# A minibinder on the strand edge of a DUF4625 protein

The binder covered an exposed β-strand edge and the neighbouring loops of a DUF4625 domain-containing protein from a Bacteroidota bacterium. This surface offered backbone hydrogen bonds, aromatic and aliphatic side chains, and several charges. All structures and binding outcomes described here were computed, and none was measured.

Target sequence: MKKFIPLISILTIIAFSCAKDQKATIRFCDFISLNEPCIGESTEFPVKSKVWVLLKLNTPSNGETITGNLYALNGNKKVFIGAQDFKLDPGESYAIDYMVFNDRGEFMVEFINEEGNSLVKKRIKIL

Starting binder, 65 residues: PREKYRLNADEFRELQRLSEGRVFFAIRIREDEDGNLVFNVFVREEPPAEARAFLERFRVRDAAQ

Here is the predicted structure of the unmutated complex.
């Protein structure tokens, strides 16, 4: 075996070992359907429109409560806007709700478990 | 208070048809033992009349309200 293979493998292993941050996904949609759940997926939406927020858990719920946090972003600063709790039944993997943003700007939606750990966060721009 | 309703996939498809493109609910989805989808629907705004009449057939009586 050639000596160069170990170096490539080391880089691959390091990158593979570091991929672990999110335990869920967020998608922002114009419309929800049964077949393709997120239609008109985007990270930019008009002010005062209804935006579907689709949370998909990588592991089905154990029946815990998840907290959704909303922040306004101003440069490098996050400004807490509000939070909402979501009680899930055991086995639920999708939580889908809609939001209306009354102000233009950049925001971040973050979901947190009962232990205070961030499950996922995603930015959305309101035009 | 939020009302909760439990639908299968066919019933959810009918709800969407009766909703006529209006957005008034939140959804939780799980898969049952047989692989069938179970939709827990939570009303957030007053539904269209036909949608409300349909939903009332599937109302869940619990603390989710």
């Amino acid at each position: 075996m050639k000596k160069f293979i170990p170096l490539i493998s080391i880089l691959t292993i390091i990158a593979f070992s570091c991929a672990k941050d999110q335990k869920a996904t967020i998608r922002f949609c114009d419309f929800i359907s049964l077949n393709e759940p997120c239609i008109g997926e985007s990270t930019e939406f008009p002010v005062k429109s209804k935006v579907w927020v689709l949370l998909k858990l990588n592991t089905p719920s154990n029946g815990e409560t998840i907290t959704g946090n909303l922040y306004a972003l101003n440069g490098n600063k996050k400004v807490f806007i509000g939070a909402q709790d979501f009680k899930l039944d055991p086995g639920e993997s999708y939580a889908i709700d809609y939001m209306v943003f009354n102000d233009r700007g950049e925001f971040m939606v973050e979901f947190i478990n009962e232990e205070g750990n961030s499950l996922v966060k995603k930015r959305i721009k309101i035009l | 208070p939020r009302e909760k309703y439990r639908l299968n996939a066919d019933e959810f498809r009918e709800l969407q048809r009766l909703s006529e493109g209006r957005v008034f609910f939140a959804i939780r989805i799980r898969e049952d033992e047989d692989g069938n989808l179970v939709f827990n629907v939570f009303v957030r705004e007053e539904p269209p009349a036909e949608a409300r009449a349909f939903l009332e057939r599937f109302r869940v009586r619990d603390a989710a309200q």

The binder's second strand paired with target Ser93, Tyr94 and Ile96, while its first helix lay against target Ile32 and Leu34. Binder loops reached the target's Lys50, Trp52, Asp97 and Tyr98. Each mutant was built on, and compared with, the best design so far, called the baseline.

## The paired strand and the loop before it

The V23M mutant was predicted to bind more tightly than the starting design. In the binder loop, Val23 had touched target Lys50, Trp52 and Tyr98, with a backbone hydrogen bond to Lys50. Met23 instead lay against Ile32 and Trp52, and its longer, flexible side chain may have suited this nonpolar patch. Although binder Gln16 lost a hydrogen bond and Ile27 a side-chain contact, V23M entered the baseline.

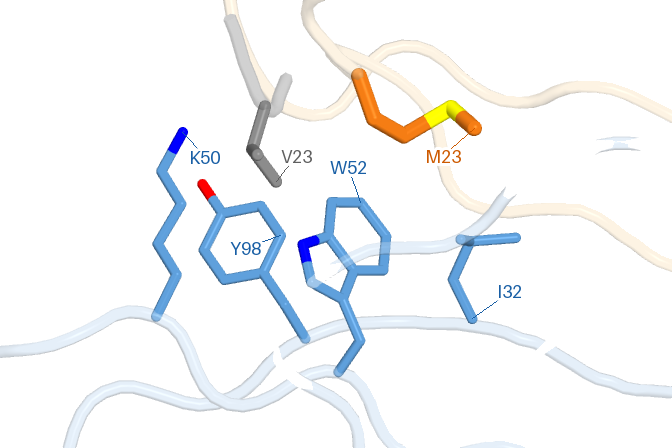
V23M near Ile32, Lys50, Trp52 and Tyr98, with the old side chain gray, the new one orange and target residues blue. Here and below, any dashes link polar atoms that lie close in one sampled model; some don't hold up in repeat predictions, and the text doesn't count them.

Predicted affinity rose again with A26S and I27V, both in the paired strand. Ser26 touched target Asp97 as alanine had, while Val27 kept the backbone bond to Ile96 and restored side-chain contact there. Binder Gln16 regained its bond to the target's Ile32 backbone, and Met23 exchanged Ile32 for its earlier partner, Lys50. Neither mutation could be credited alone, and both were retained.

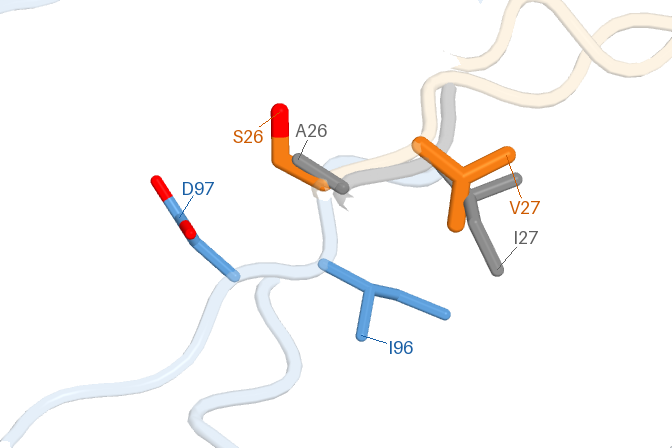
A26S and I27V beside target Ile96 and Asp97.

## Aromatic side chains and their neighbours

Y5F behaved as a weaker binder in the prediction and was set aside. Neither residue at this position in the binder's first strand made steady contact with the target, so the interface did not explain the cost of removing the hydroxyl.

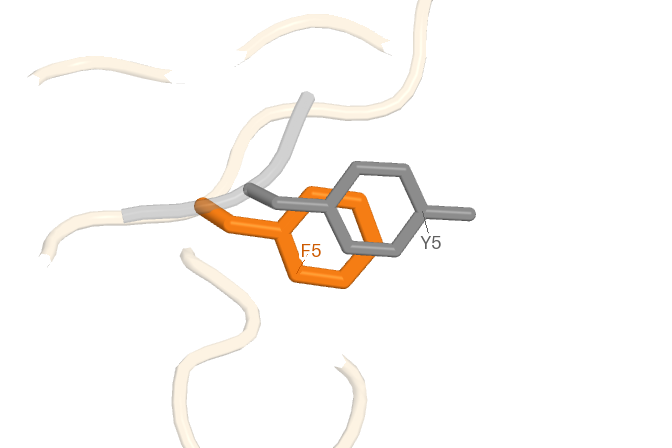
Y5F, with no target residue near enough to be drawn.

F24W was predicted to fall far short of the baseline. Binder Phe24, in the loop, had only grazed target Tyr98, and tryptophan found no lasting partner. So small a change in contact hardly accounted for the result, though the larger ring may have disturbed the loop.

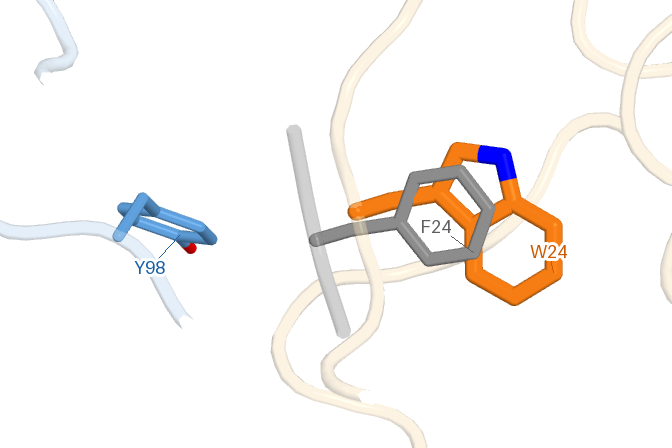
F24W near target Tyr98.

Following F25V and I29L, the modelled complex was much less stable. Leu29 preserved the strand's backbone bonds to target Ser93 and Tyr94, but Val25 scarcely reached Trp52, against which Phe25 had rested. Binder Met23 also left Lys50 and Tyr98 for Ile32. The missing ring was the likelier cause, although the pair did not isolate it.

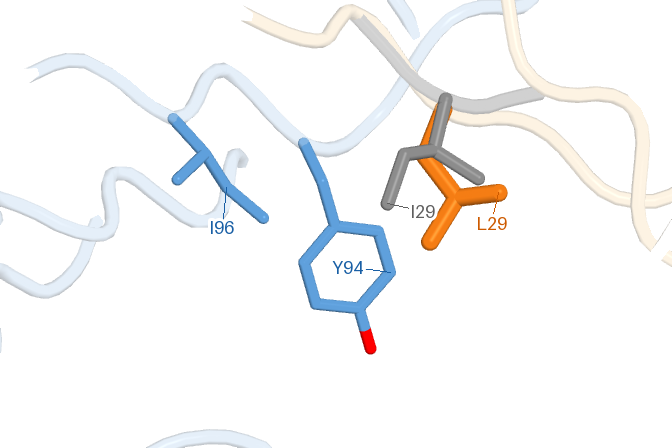
I29L beside target Tyr94 and Ile96.

A mutant with F25L and R30F was expected to bind far less tightly. Leucine, though hydrophobic, only skimmed target Trp52 and Asp97. Further along the strand, Phe30 kept arginine's contact with target Glu92 but lost Gly91, and offered no positive charge to this acidic loop. Binder Asn40 also lost its bond to Asp89.

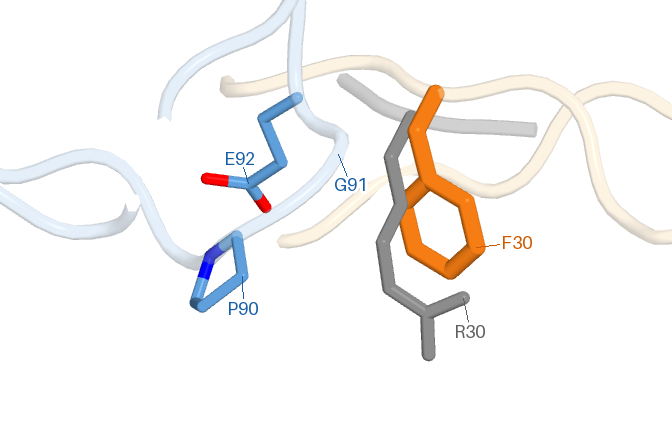
R30F beside target Pro90, Gly91 and Glu92.

With F25L and E31R, computed affinity was again much lower. Leu25 made only marginal contact with target Trp52, and Arg31 lost glutamate's faint touch on Gly91. Binder Met23 released Lys50 and Tyr98, and new polar bonds from Ser26 and Arg28 did not compensate. The recurring pattern suggested that Trp52 favored a broad aromatic face at position 25.

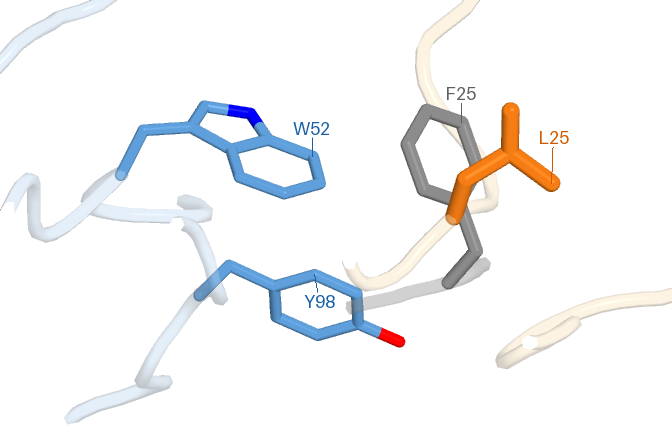
F25L near target Trp52 and Tyr98.

## The helix and the charged margins

The A9N and R30W mutant was modelled as a severely compromised binder. In the helix, Ala9 had brushed target Leu34, while Arg30 had lain against Gly91 and Glu92. The mutant could not be placed reliably on the target, so its contacts were unknown. A polar group beside leucine or a bulky ring beside the acidic loop could each have been responsible.

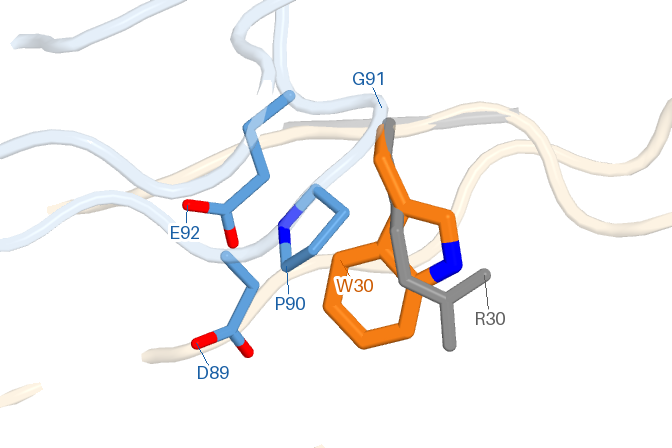
R30W, laid onto the earlier design's pose, near target Asp89, Pro90, Gly91 and Glu92.

R44M underperformed the baseline by a wide predicted margin. From a binder loop, Arg44 had formed a salt bridge with target Asp97 and a hydrogen bond to the Tyr98 backbone. Methionine still touched Tyr98 but could supply neither bond, and binder Met23 and Phe25 lost contacts too. Although Ser26 and Arg28 formed bonds to Asp97, a positive charge at position 44 appeared to matter.

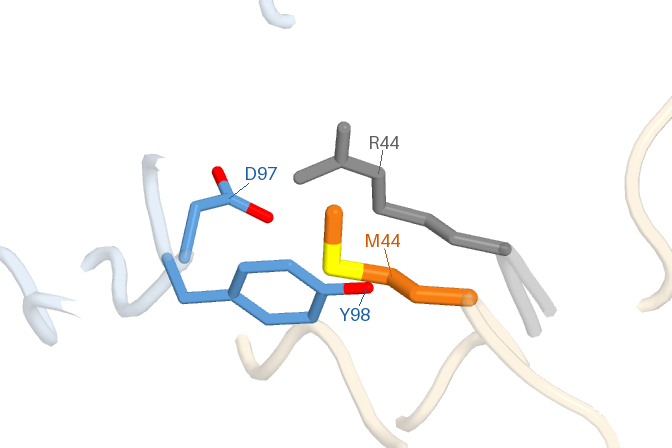
R44M beside target Asp97 and Tyr98.

After R13H, F25N and R44K, the complex was predicted to be far less stable. In the helix, His13 still touched target Leu34, and Lys44 reproduced arginine's interactions. The small, polar Asn25 had little contact with Trp52, while binder Met23 and Val27 also lost contacts. Suspicion therefore fell on the missing phenylalanine, without clearing the other mutations.

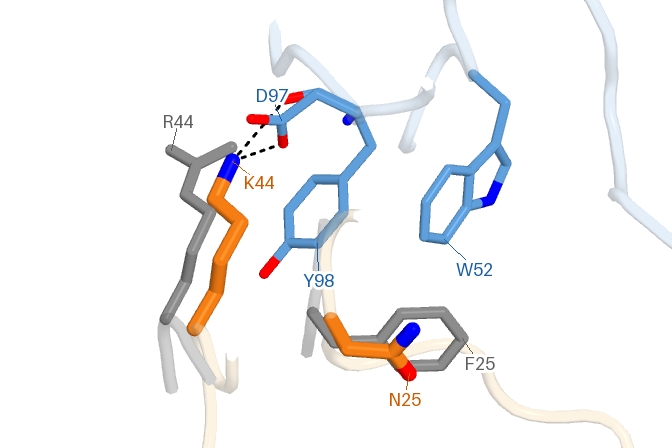
F25N and R44K near target Trp52, Asp97 and Tyr98.

The R13Y mutant was expected to bind much more weakly. Tyrosine touched target Leu34 as arginine had, but binder Gln16 lost its bond to the Ile32 backbone and Met23 let go of Lys50. Ser26 gained bonds to Ile96 and Asp97. The rigid ring may have shifted how the binder sat, an effect the local contact did not reveal.

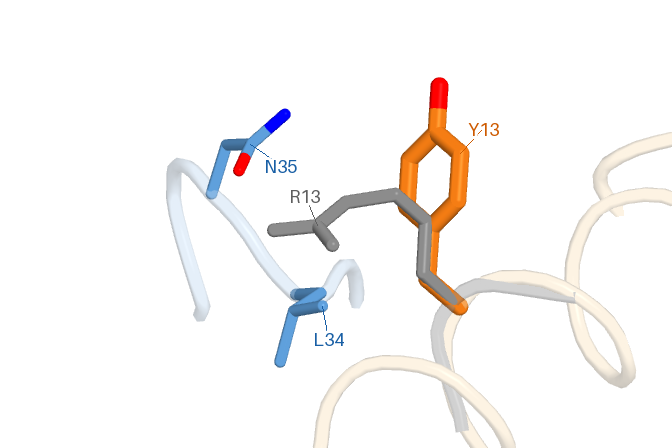
R13Y near target Leu34 and Asn35, with the old binder laid onto the new pose.

Predicted affinity dropped sharply with M23G, S26G and R44K. Lys44 again kept arginine's bonds, but Gly23 retained only the backbone bond to target Lys50, and Gly26 scarcely met Ile96 or Asp97. Binder Phe25 lost Trp52, and extra bonds from Arg28 did not make up the difference. The glycines probably removed useful surface and loosened the backbone.

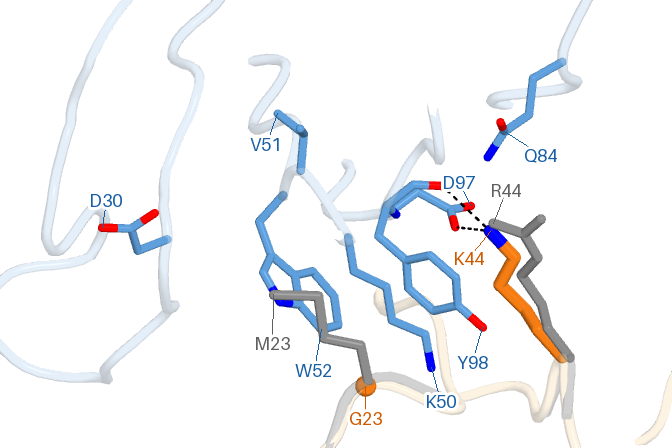
M23G and R44K among target Asp30, Lys50, Val51, Trp52, Gln84, Asp97 and Tyr98.

N40D behaved as a far poorer binder in the model, with no dependable bound arrangement. From the binder's third strand, Asn40 had hydrogen-bonded to target Asp89 and Glu92. Aspartate has nearly the same shape, but replaces the donor amide with a negative charge that both carboxylates would probably repel.

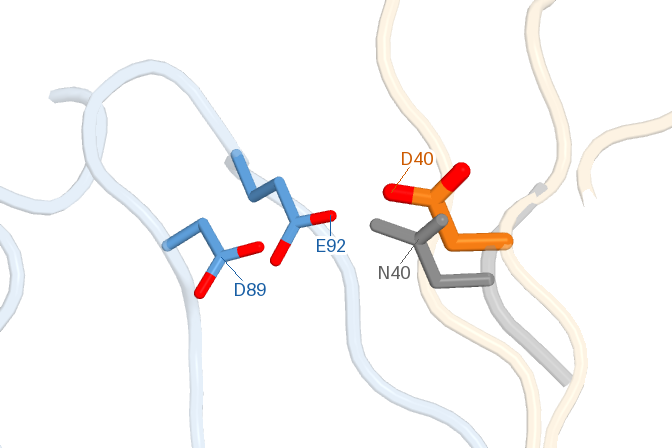
N40D beside target Asp89 and Glu92.

A mutant combining Q16L, R44K and A64E was predicted to outperform the baseline. In the helix, Leu16 traded glutamine's hydrogen bond for side-chain contact with target Ile32 and Ser33. Binder Ala9 settled against Leu34 as Phe12 left it, and Phe25 gained Ile32. Lys44 preserved arginine's interactions, and position 64, in the tail, still had no steady target contact. Closer nonpolar packing was a plausible but unisolated cause, and all three mutations joined the baseline.

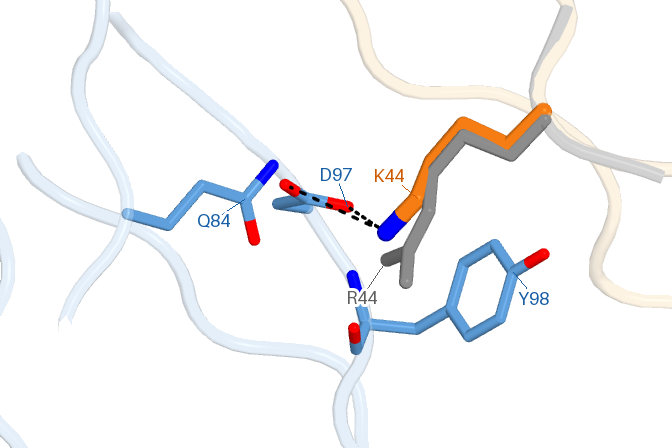
R44K near target Gln84, Asp97 and Tyr98.

## The strand end and the loop beside Tyr98

Following E31N, the modelled complex was about as stable as before, and the baseline was kept. Binder Glu31 had only grazed target Gly91, and asparagine made no steady contact, consistent with a peripheral position.

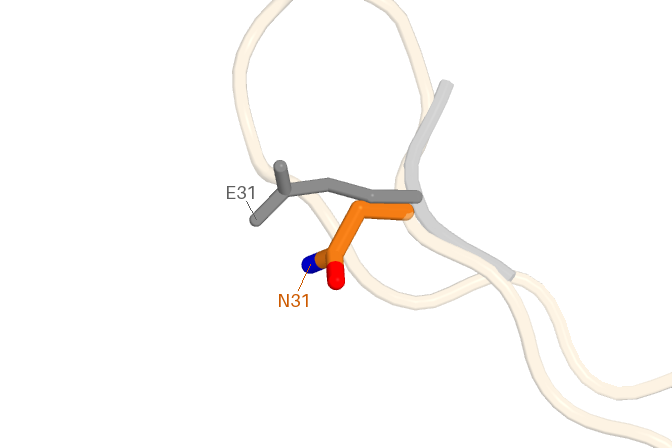
E31N, with no target residue within drawing range.

E45V was predicted to bind far less tightly. Glu45, in the binder loop, had formed a salt bridge with target Lys50 and both touched and hydrogen-bonded to Tyr98. Valine could make neither bond and only brushed the ring. Binder Ala9 and Leu16 also lost their contacts, suggesting that the glutamate helped position the whole binder.

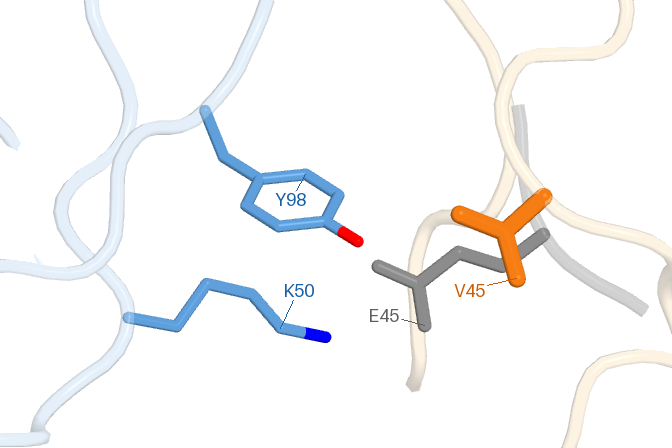
E45V near target Lys50 and Tyr98.

## The assembled interface

The best design carried Q16L, V23M, A26S, I27V, R44K and A64E. It was predicted to bind far better than the starting design, with a confidently modelled interface.

Final binder: PREKYRLNADEFRELLRLSEGRMFFSVRIREDEDGNLVFNVFVKEEPPAEARAFLERFRVRDAEQ

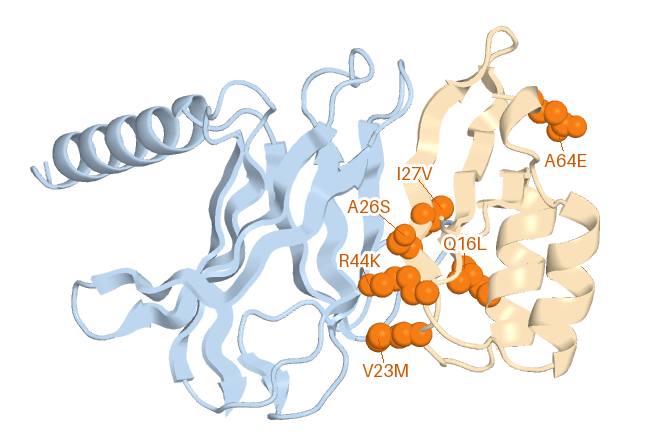
The final complex, with the target pale blue, the binder pale orange and the side chains that differ from the start as orange spheres.

The predictions favored a binder strand paired with target Ser93, Tyr94 and Ile96 through Val27 and Ile29. Beside it, they favored nonpolar side chains around target Ile32 and Trp52: methionine at binder position 23, phenylalanine at 25 and probably leucine at 16. The charged margins called for complementary partners, with lysine or arginine at 44 for target Asp97, glutamate at 45 for Lys50 and Tyr98, and a neutral donor amide at 40 for Asp89 and Glu92.

The predictions argued against removing these charges, placing an acid at 40, or introducing Y5F, R13Y or F24W. Smaller residues at 25, aromatic rings at 30 and glycines at 23 and 26 also fared poorly, though only in combination with other mutations.